Swaps at a nanobody interface: problems and solutions

Target, ATP-dependent Lon protease from Rhodobacterales: MKLSPIDRAWFDKVLRAIAAAEAGPSEADLAQAPVLSDWKAAISPGGHMMLWGEVTDHPLLGNASIHTSQLIAIDPESGWARTASRWYRLGRSIDALEAELAESMNGKAKLAGSVQFALPGFANIDDPELLQKLLATYIARVREIDAADCSASTEEE
Starting nanobody, numbered straight along the chain: EVQLVESGGGLVQTGGSLRLSCTASGSLSIFAFLGWYRQVPGTQYELVAGITRSGATKYEDSVKGRFTISRDNAKNTLYLQMNSLKPEDTGMYYCAGFDRALKKVSWGQGTQVTVSS

Predicted starting complex, target first:
């Protein structure tokens, strides 16, 4: 119930990211955010929701292939995501890469219609409604743990 | 233009293994997608396995669990490890790379794989 100092710091970071996502990104937030392209939402081997893809203009990594920290919120229609660590602008999804490849093949190669790209060891989250439900469940759990920790600290006066 | 050259094909018995290699004349990082294709005689090329720059993979259903695609960017080489080979895996195998900036697919010349019963 009582969080360690390291765990408390992680929860504070996530709570700030939750608050930021609920407020939504400003124009400045998005202008400064790295772009994540060829992306997909997935569950890591450790059980964390995240995005994998190709990032450009990452403040620490530059241009790289990445998987993000814990995903907090995503709005593909508005073109952004928020992780525990930062905002991302969303570029083209992995489905767009497949469509561009098919176009460039110009009928030379048979399309693999039902087969999806997957990062080894990660489980893709294909259903947008499921993704939103999982994110909401994660946020509720974070708030439960935070409330329990705060109550324990108060009792220790 | 980056050239792709396949190797490692040959004759093998059912149940055997082969490892195909595809060596690029330049950096593999220019390709958003790299894949192994095989051609059914008289028809279109069929994707066997593909890998993106980020390492995401896909496999044709008939090879999933038996074949593994991988790459070594330091050696500019794409691999296909083929295990538990079957006669229906016989064909000409091609390496292909998609340069997204140029909207162009580069193809190798192919390497023959023959699986005897």
């Amino acid at each position: 119930m009582k969080l360690s100092p390291i765990d408390r710091a992680w929860f504070d970071k996530v709570l700030r990211a939750i608050a930021a996502a609920e407020a939504g990104p400003s124009e400045a937030d998005l202008a400064q955010a790295p772009v994540l392209s060829d992306w997909k939402a997935a569950i890591s081997p450790g059980g964390h929701m995240m995005l994998w893809g190709e990032v450009t203009d990452h403040p620490l990594l530059g241009n790289a292939s990445i998987h993000t920290s814990q995903l907090i919120a995503i709005d593909p229609e508005s073109g952004w995501a928020r992780t525990a660590s930062r905002w991302y602008r969303l570029g083209r999804s992995i489905d767009a890469l497949e469509a561009e490849l098919a176009e460039s093949m110009n009928g030379k190669a048979k399309l693999a219609g039902s087969v999806q790209f997957a990062l080894p060891g990660f489980a893709n989250i294909d259903d947008p409604e499921l993704l939103q439900k999982l994110l909401a469940t994660y946020i509720a759990r974070v708030r439960e743990i935070d409330a329990a920790d705060c109550s324990a600290s108060t009792e220790e006066e | 233009e980056v050239q792709l050259v396949e190797s490692g094909g040959g004759l093998v018995q059912t149940g055997g293994s082969l490892r195909l290699s595809c060596t690029a004349s330049g950096s593999l990082s220019i390709f958003a997608f790299l894949g192994w294709y095989r051609q059914v005689p008289g028809t279109q090329y069929e994707l066997v396995a593909g890998i993106t720059r980020s390492g995401a993979t896909k496999y044709e259903d008939s090879v999933k669990g038996r074949f593994t695609i991988s790459r070594d960017n330091a050696k500019n080489t794409l691999y296909l490890q083929m295990n538990s080979l079957k006669p229906e895996d016989t064909g000409m195998y091609y390496c292909a790379g998609f340069d997204r900036a140029l909207k162009k697919v580069s193809w190798g010349q192919g390497t023959q794989v023959t699986v005897s019963s």
Every structure and every verdict below is computed; nothing here has been measured at the bench.

1. Problem: The starting design is the current lead. Four swaps go in together: S54→A and T57→N in CDR2, F98→L and K103→R in CDR3. In the binder, S54 lies against the target's E54 and bonds to it through its backbone, T57 pairs backbone to backbone with A118, F98 covers L97, E100, L101 and S104, and K103 makes a backbone H-bond to S104. Better binder, worse binder, or equivalent? Solution: Worse binder, by prediction, so the lead stays. A54 and N57 keep their backbone bonds, but L98 reaches only the target's E100, and R103 has just a light touch on S104. Leucine's smaller surface may be part of the cost, though four swaps share the blame.

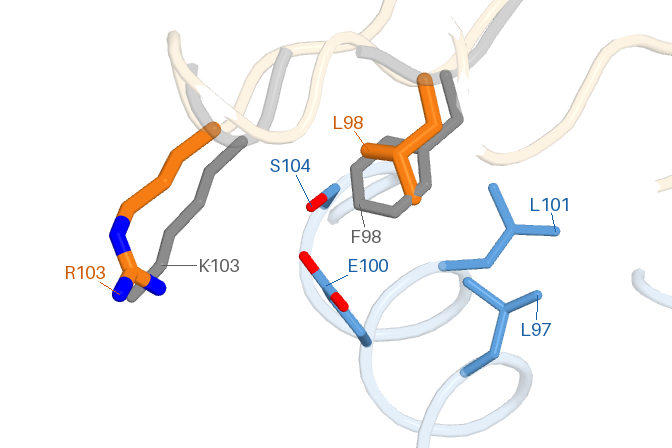
Close-up of F98→L and K103→R, old side chains in gray and new ones in orange, beside the target's L97, E100, L101 and S104 in blue. Each close-up shows one of several predicted models, with close polar atoms joined by dashes; the text goes by what most predictions agree on, which may be fewer bonds.

2. Problem: Now one swap alone, F98→D in CDR3. The binder's F98 sits over the target's L97, E100, L101 and S104. Should this variant bind the target worse than the current lead? Solution: Yes, far worse, the prediction says, and the lead stays. The new side chain can't be placed against the target with any confidence. A likely reason is that aspartate brings a negative charge to a spot lined by two leucines and the acidic E100.

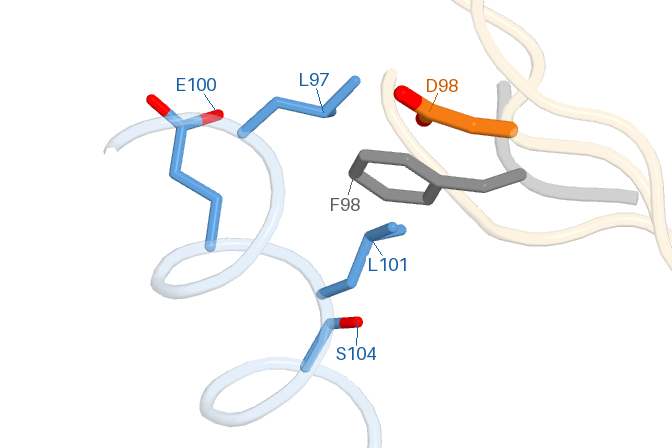
Close-up of F98→D with the target's L97, E100, L101 and S104.

3. Problem: This design carries G50→Y and I51→L in CDR2, plus K103→R in CDR3. The binder's G50 and I51 only graze the target's F117, while K103 holds S104 through a backbone H-bond. Is the set likely to be harmful to binding? Solution: Yes, likely very harmful; the lead is unchanged. No reliable arrangement of the three new residues emerges. Tyrosine is bulky where glycine has no side chain at all, which is a fair suspicion, but the trio can't be separated here.

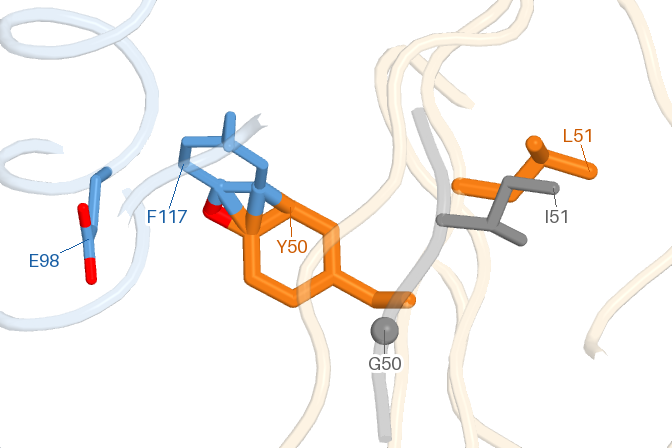
Close-up of G50→Y and I51→L with the target's E98 and F117.

4. Problem: Take S54→T and Y59→L in CDR2, with K103→T in CDR3. The binder's S54 lies against the target's E54 and bonds to it by backbone, Y59 lightly meets V115, and K103 makes its backbone H-bond to S104. Does this damage the interface? Solution: Yes, binding is predicted to suffer, and the lead stays. T54 actually gains: it keeps the backbone bond to E54, adds a side-chain one, and rests against G53 and S65. But L59 loses the target, and T103 keeps only slight contact with S104. The lost bond at 103 may outweigh the gain, though the swaps came together.

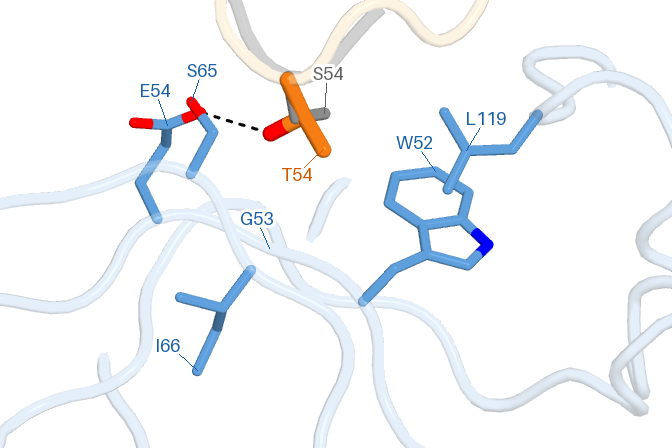
Close-up of S54→T with the target's W52, G53, E54, S65, I66 and L119.

5. Problem: A single swap in CDR2, T52→L. The binder's T52 touches one target residue, F117. Is the variant worth pursuing for binding? Solution: Yes, it is predicted to bind better, and T52→L is carried forward in a new lead. L52 now nestles among the target's W52, I94, L97 and F117. Nearby, A56 also meets L119, while E46 lets go of K110. The likely reason is simple: a larger, nonpolar side chain suits a largely nonpolar patch.

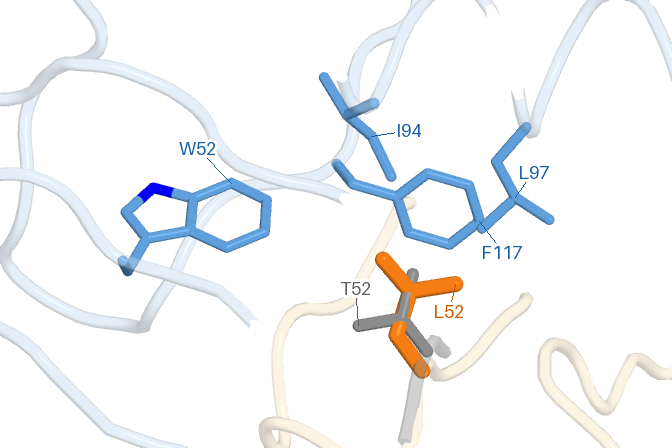
Close-up of T52→L with the target's W52, I94, L97 and F117.

6. Problem: Next, S54→D in CDR2. In the current lead, the binder's S54 makes backbone H-bonds to the target's E54 and S65. What does the swap do to the strength of the complex? Solution: It weakens it, by prediction, and the lead stays. D54 leans on the target's W52, but both backbone bonds are gone and its negative charge lies close to that of E54. Repulsion between like charges is the probable cost.

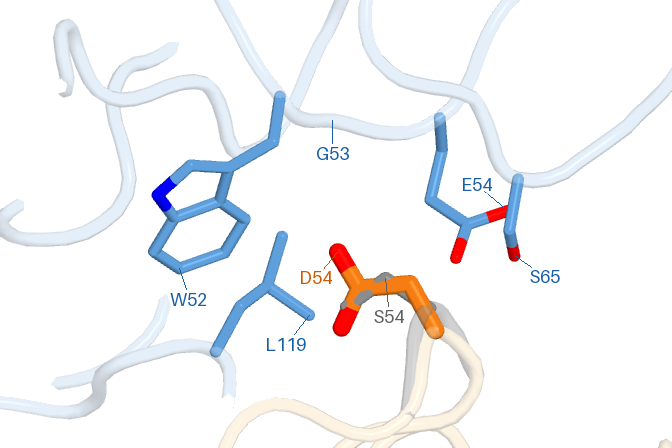
Close-up of S54→D with the target's W52, G53, E54, S65 and L119.

7. Problem: Four swaps: F33→A in CDR1, L52→N and S54→A in CDR2, D99→N in CDR3. The binder's F33 covers the target's L101 and F117; L52 covers W52, I94, L97 and F117; S54 bonds by backbone to E54 and S65; D99 has no lasting contact. Better, worse, or equivalent? Solution: A far worse binder, as predicted, so the lead holds. None of the new residues finds a dependable position on the target. Shrinking one nonpolar side chain while making another polar could well strip the patch of cover, but no single swap can be blamed.

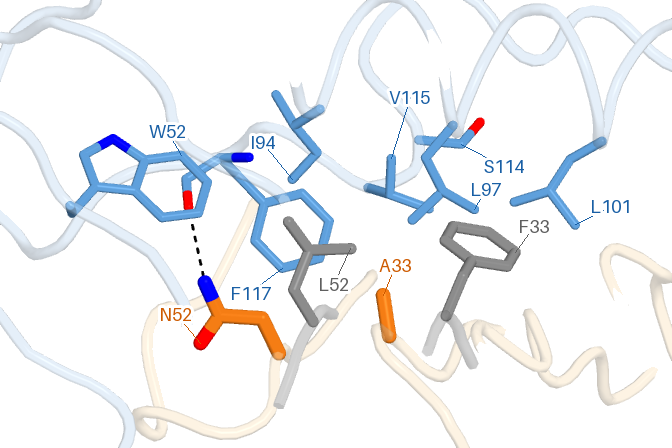
Close-up of F33→A and L52→N with the target's W52, I94, L97, L101, S114, V115 and F117.

8. Problem: This design combines F33→Y in CDR1, L52→F and R53→M in CDR2, and V105→I in CDR3. The binder's F33 and L52 cover the same nonpolar patch as before, R53 lies along the target's E54 and bonds by backbone to S65, and V105 rests on S104 and M105. Should it bind worse than the current lead? Solution: Yes, far worse, according to the prediction, and the lead stays. Again, no trustworthy placement survives for the four. Methionine gives up the positive charge beside acidic E54, one plausible loss among several.

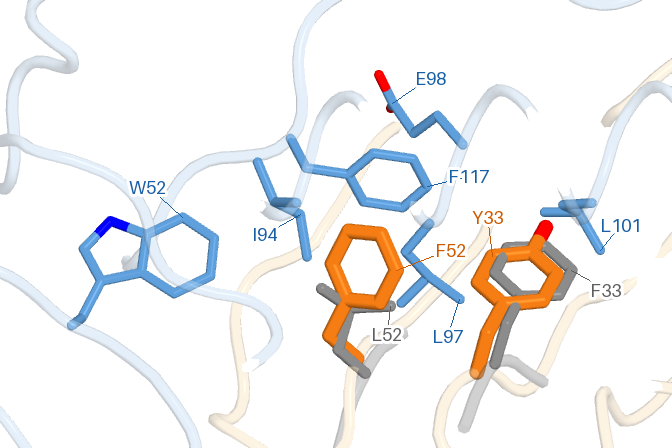
Close-up of F33→Y and L52→F with the target's W52, I94, L97, E98, L101 and F117.

9. Problem: F98→L comes back, this time alone and on the current lead. The binder's F98, in CDR3, still covers the target's L97, E100, L101 and S104. Is the swap likely to be harmful? Solution: Yes, likely harmful, and the lead stays. L98 keeps E100 and L101 but loses L97 and S104. Elsewhere, L47 gains a backbone pairing with K110, and A56 meets F117. The smaller, non-aromatic side chain probably leaves too much uncovered for those gains to repay.

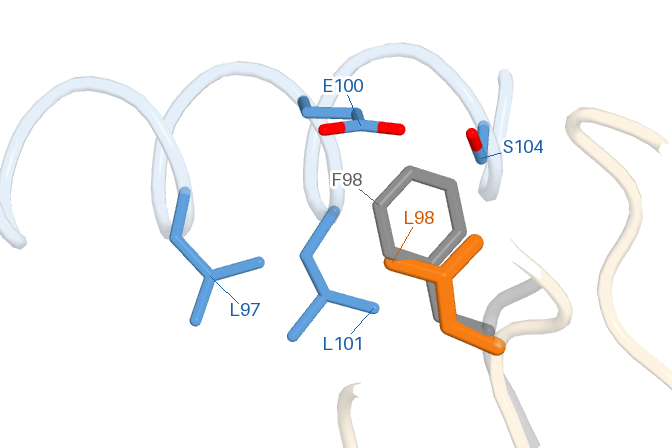
Close-up of F98→L with the target's L97, E100, L101 and S104.

10. Problem: One swap in CDR2, G50→W. The binder's G50 makes only slight contact with the target's F117. Does tryptophan here damage the interface? Solution: Yes, binding is predicted to suffer badly, and the lead is kept. W50 has no believable resting place on the target. With nothing else changed, the likely culprit is sheer size: a large ring system replaces a residue with no side chain.

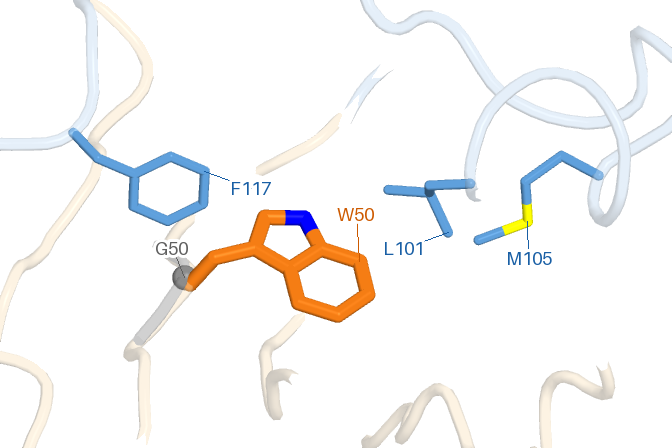
Close-up of G50→W with the target's L101, M105 and F117.

11. Problem: Four swaps: S54→Y, A56→M and K58→W in CDR2, R100→E in CDR3. The binder's S54 bonds by backbone to the target's E54 and S65. A56 touches W52, A118 and L119. K58 forms a salt bridge with E98 and lies over V115, Q116 and F117. R100 forms salt bridges with D38 and E100, touches L97, and sits near the like-charged R92. Worth pursuing? Solution: No, it is predicted to bind worse, and the lead stays. Y54 keeps its bonds and spreads over E54, T56, N63 and A64; M56 keeps its contacts and adds a backbone bond to S65. But W58 loses the salt bridge, E100 trades two for one with R92, and the unchanged L52 loses W52, I94 and L97. Those losses probably outweigh the added contact, with no one swap singled out.

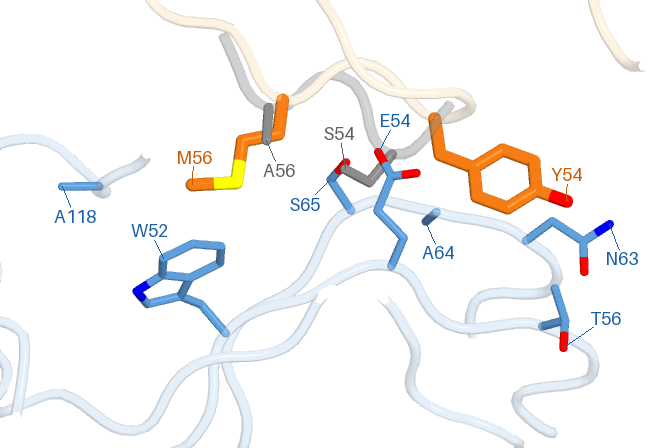
Close-up of S54→Y and A56→M, the old binder laid onto the new pose, with the target's W52, E54, T56, N63, A64, S65 and A118.

12. Problem: This design brings L28→M and F33→I in CDR1, S54→T and K58→T in CDR2. The binder's L28 has no steady contact; F33 covers the target's L101 and F117; S54 makes its two backbone bonds; K58 has its salt bridge with E98 and lies over V115, Q116 and F117. What happens to the strength of the complex? Solution: It is predicted to strengthen, and all four swaps are carried forward. I33 reaches L97 as well as L101 and F117. T54 gives up the backbone bonds but rests on W52, G53 and S65. T58 loses the salt bridge, yet its side chain bonds to the backbone of Q116. M28 still touches nothing lasting, while L47 gains a backbone pairing with K110 and contact with L111 and V115. Nonpolar I33 suits its surroundings, but the credit is shared.

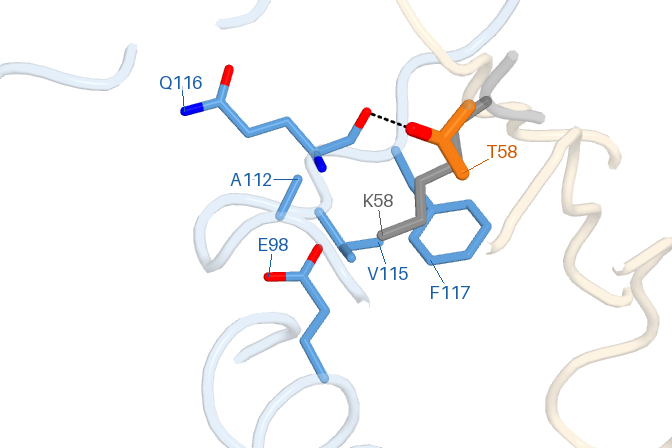
Close-up of K58→T with the target's E98, A112, V115, Q116 and F117.

13. Problem: Now I33→L in CDR1, with L52→N, T54→A and T58→K in CDR2. The binder's I33 meets the target's L97, L101 and F117; L52 meets W52, I94 and F117; T54 rests on W52, G53 and S65; T58 touches V115 and F117 and bonds to Q116's backbone. Better, worse, or equivalent? Solution: Worse, by prediction, so the lead stays. L33 keeps all three contacts, and K58 regains the salt bridge with E98 and bonds to the backbones of A112 and V115. But N52 has only faint contact, A54 swaps its packing for a backbone bond to E54, and R53 loses its salt bridge with E54. Polar asparagine on a nonpolar patch is a likely part of the cost.

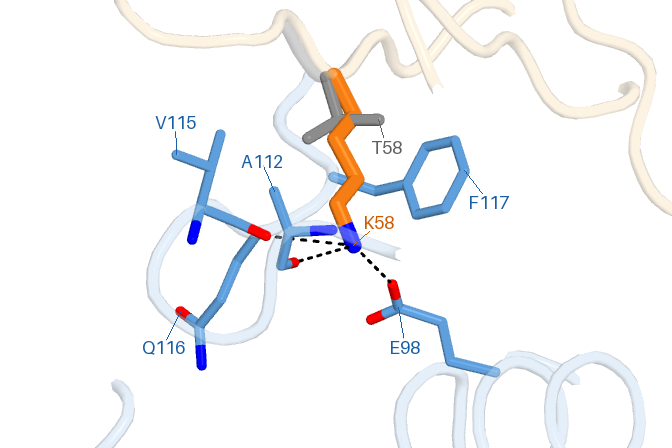
Close-up of T58→K with the target's E98, A112, V115, Q116 and F117.

14. Problem: Three CDR3 swaps: F98→L, D99→N and K104→D. The binder's F98 covers the target's L97, E100, L101 and S104, D99 has no steady contact, and K104 just meets S104. Should this bind worse than the current lead? Solution: No, it is predicted to bind better, and all three swaps are carried forward. Oddly, L98 touches only L101, and neither N99 nor D104 holds the target. Unchanged R100 gains H-bonds to S37 and, by backbone, to R92, while I33 loses F117 and Q44 loses its bond to G107. The contacts don't clearly explain the gain, and it can't be assigned to any one swap.

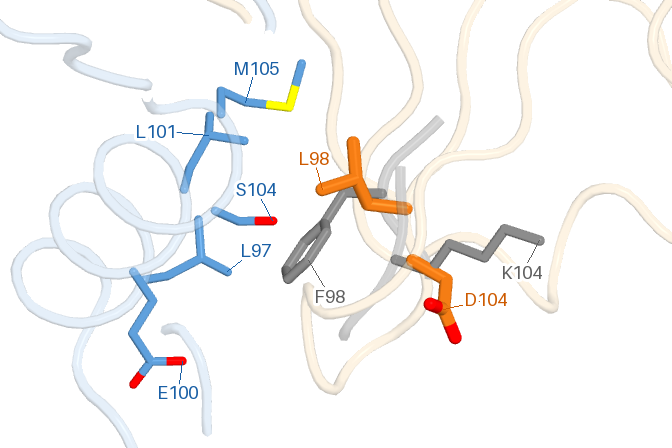
Close-up of F98→L and K104→D with the target's L97, E100, L101, S104 and M105.

15. Problem: I33→F in CDR1, L52→I in CDR2, and L98→F and L102→P in CDR3. The binder's I33 meets the target's L97 and L101, L52 meets W52 and F117, L98 meets L101, and L102 touches E100 and L101 with a backbone H-bond to S104. Is the set likely to be harmful? Solution: Yes, likely very harmful, and the lead stays. F33, I52 and F98 all find nonpolar partners, and P102 still touches E100 and L101. What disappears is the bond to S104, L47's pairing with K110, and R100's bond to S37. Proline's constrained backbone may contribute, but the four swaps aren't separated.

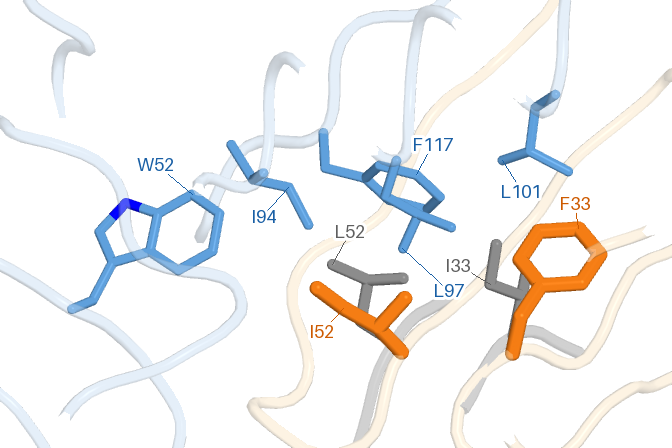
Close-up of I33→F and L52→I with the target's W52, I94, L97, L101 and F117.

16. Problem: A last single swap in CDR2, R53→N. The binder's R53 forms a salt bridge with the target's E54 and a backbone H-bond to S65. Does the change damage the interface? Solution: Yes, binding is predicted to suffer, and the lead stands. N53 only brushes E54 and S65, and R100 loses its bonds to S37 and R92. I33, Y45 and L47 pick up contacts with F117, K108 and V115, apparently not enough. Asparagine is neutral, so it can't replace the salt bridge.

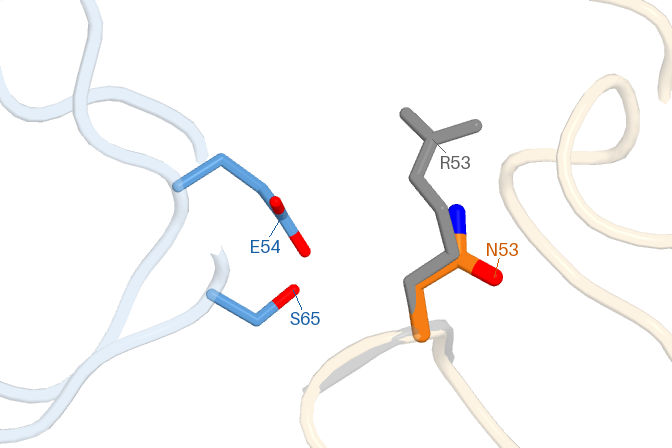
Close-up of R53→N with the target's E54 and S65.

The best design is the one from problem 14, predicted to bind far better than the start. It carries L28→M, F33→I, T52→L, S54→T, K58→T, F98→L, D99→N and K104→D: EVQLVESGGGLVQTGGSLRLSCTASGSMSIFAILGWYRQVPGTQYELVAGILRTGATTYEDSVKGRFTISRDNAKNTLYLQMNSLKPEDTGMYYCAGLNRALKDVSWGQGTQVTVSS

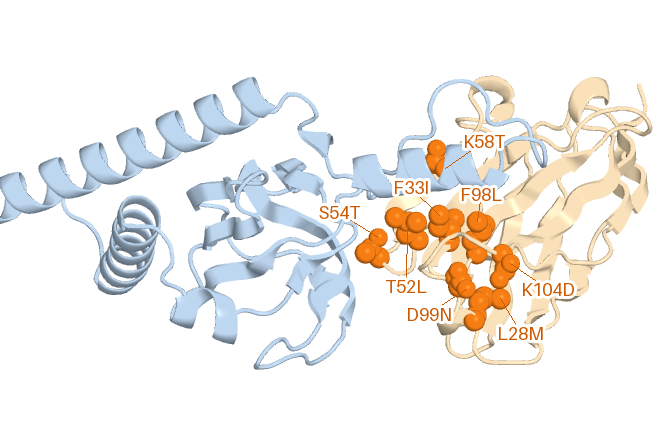
The whole final complex, target in pale blue and binder in pale orange, with the side chains that differ from the start as orange spheres.

What does this target want from a binder? The predictions favor a nonpolar side chain at binder position 52, facing the target's W52 and F117; leucine is the clearest gain, while asparagine appears only in losing sets. Position 33 also faces nonpolar residues, and isoleucine sits in the best design, though never tested alone. At 53, the predictions favor arginine, whose charge answers the target's E54. At 54, they favor a small, uncharged residue such as threonine or serine, and disfavor aspartate. At 50, they favor keeping glycine and avoiding bulk.

Position 98 calls for a nonpolar residue and no acid. Phenylalanine beats leucine when swapped alone, yet leucine belongs to the best design, so that choice depends on context. At 58, threonine and lysine both make good contacts, and the preference is unsettled. K103 and L102 are best left alone for now, since every set that changes them loses, though never in isolation. Backbone pairing of T57 with the target's A118, and of Y45 and L47 with K110, completes the predicted interface and seems worth preserving.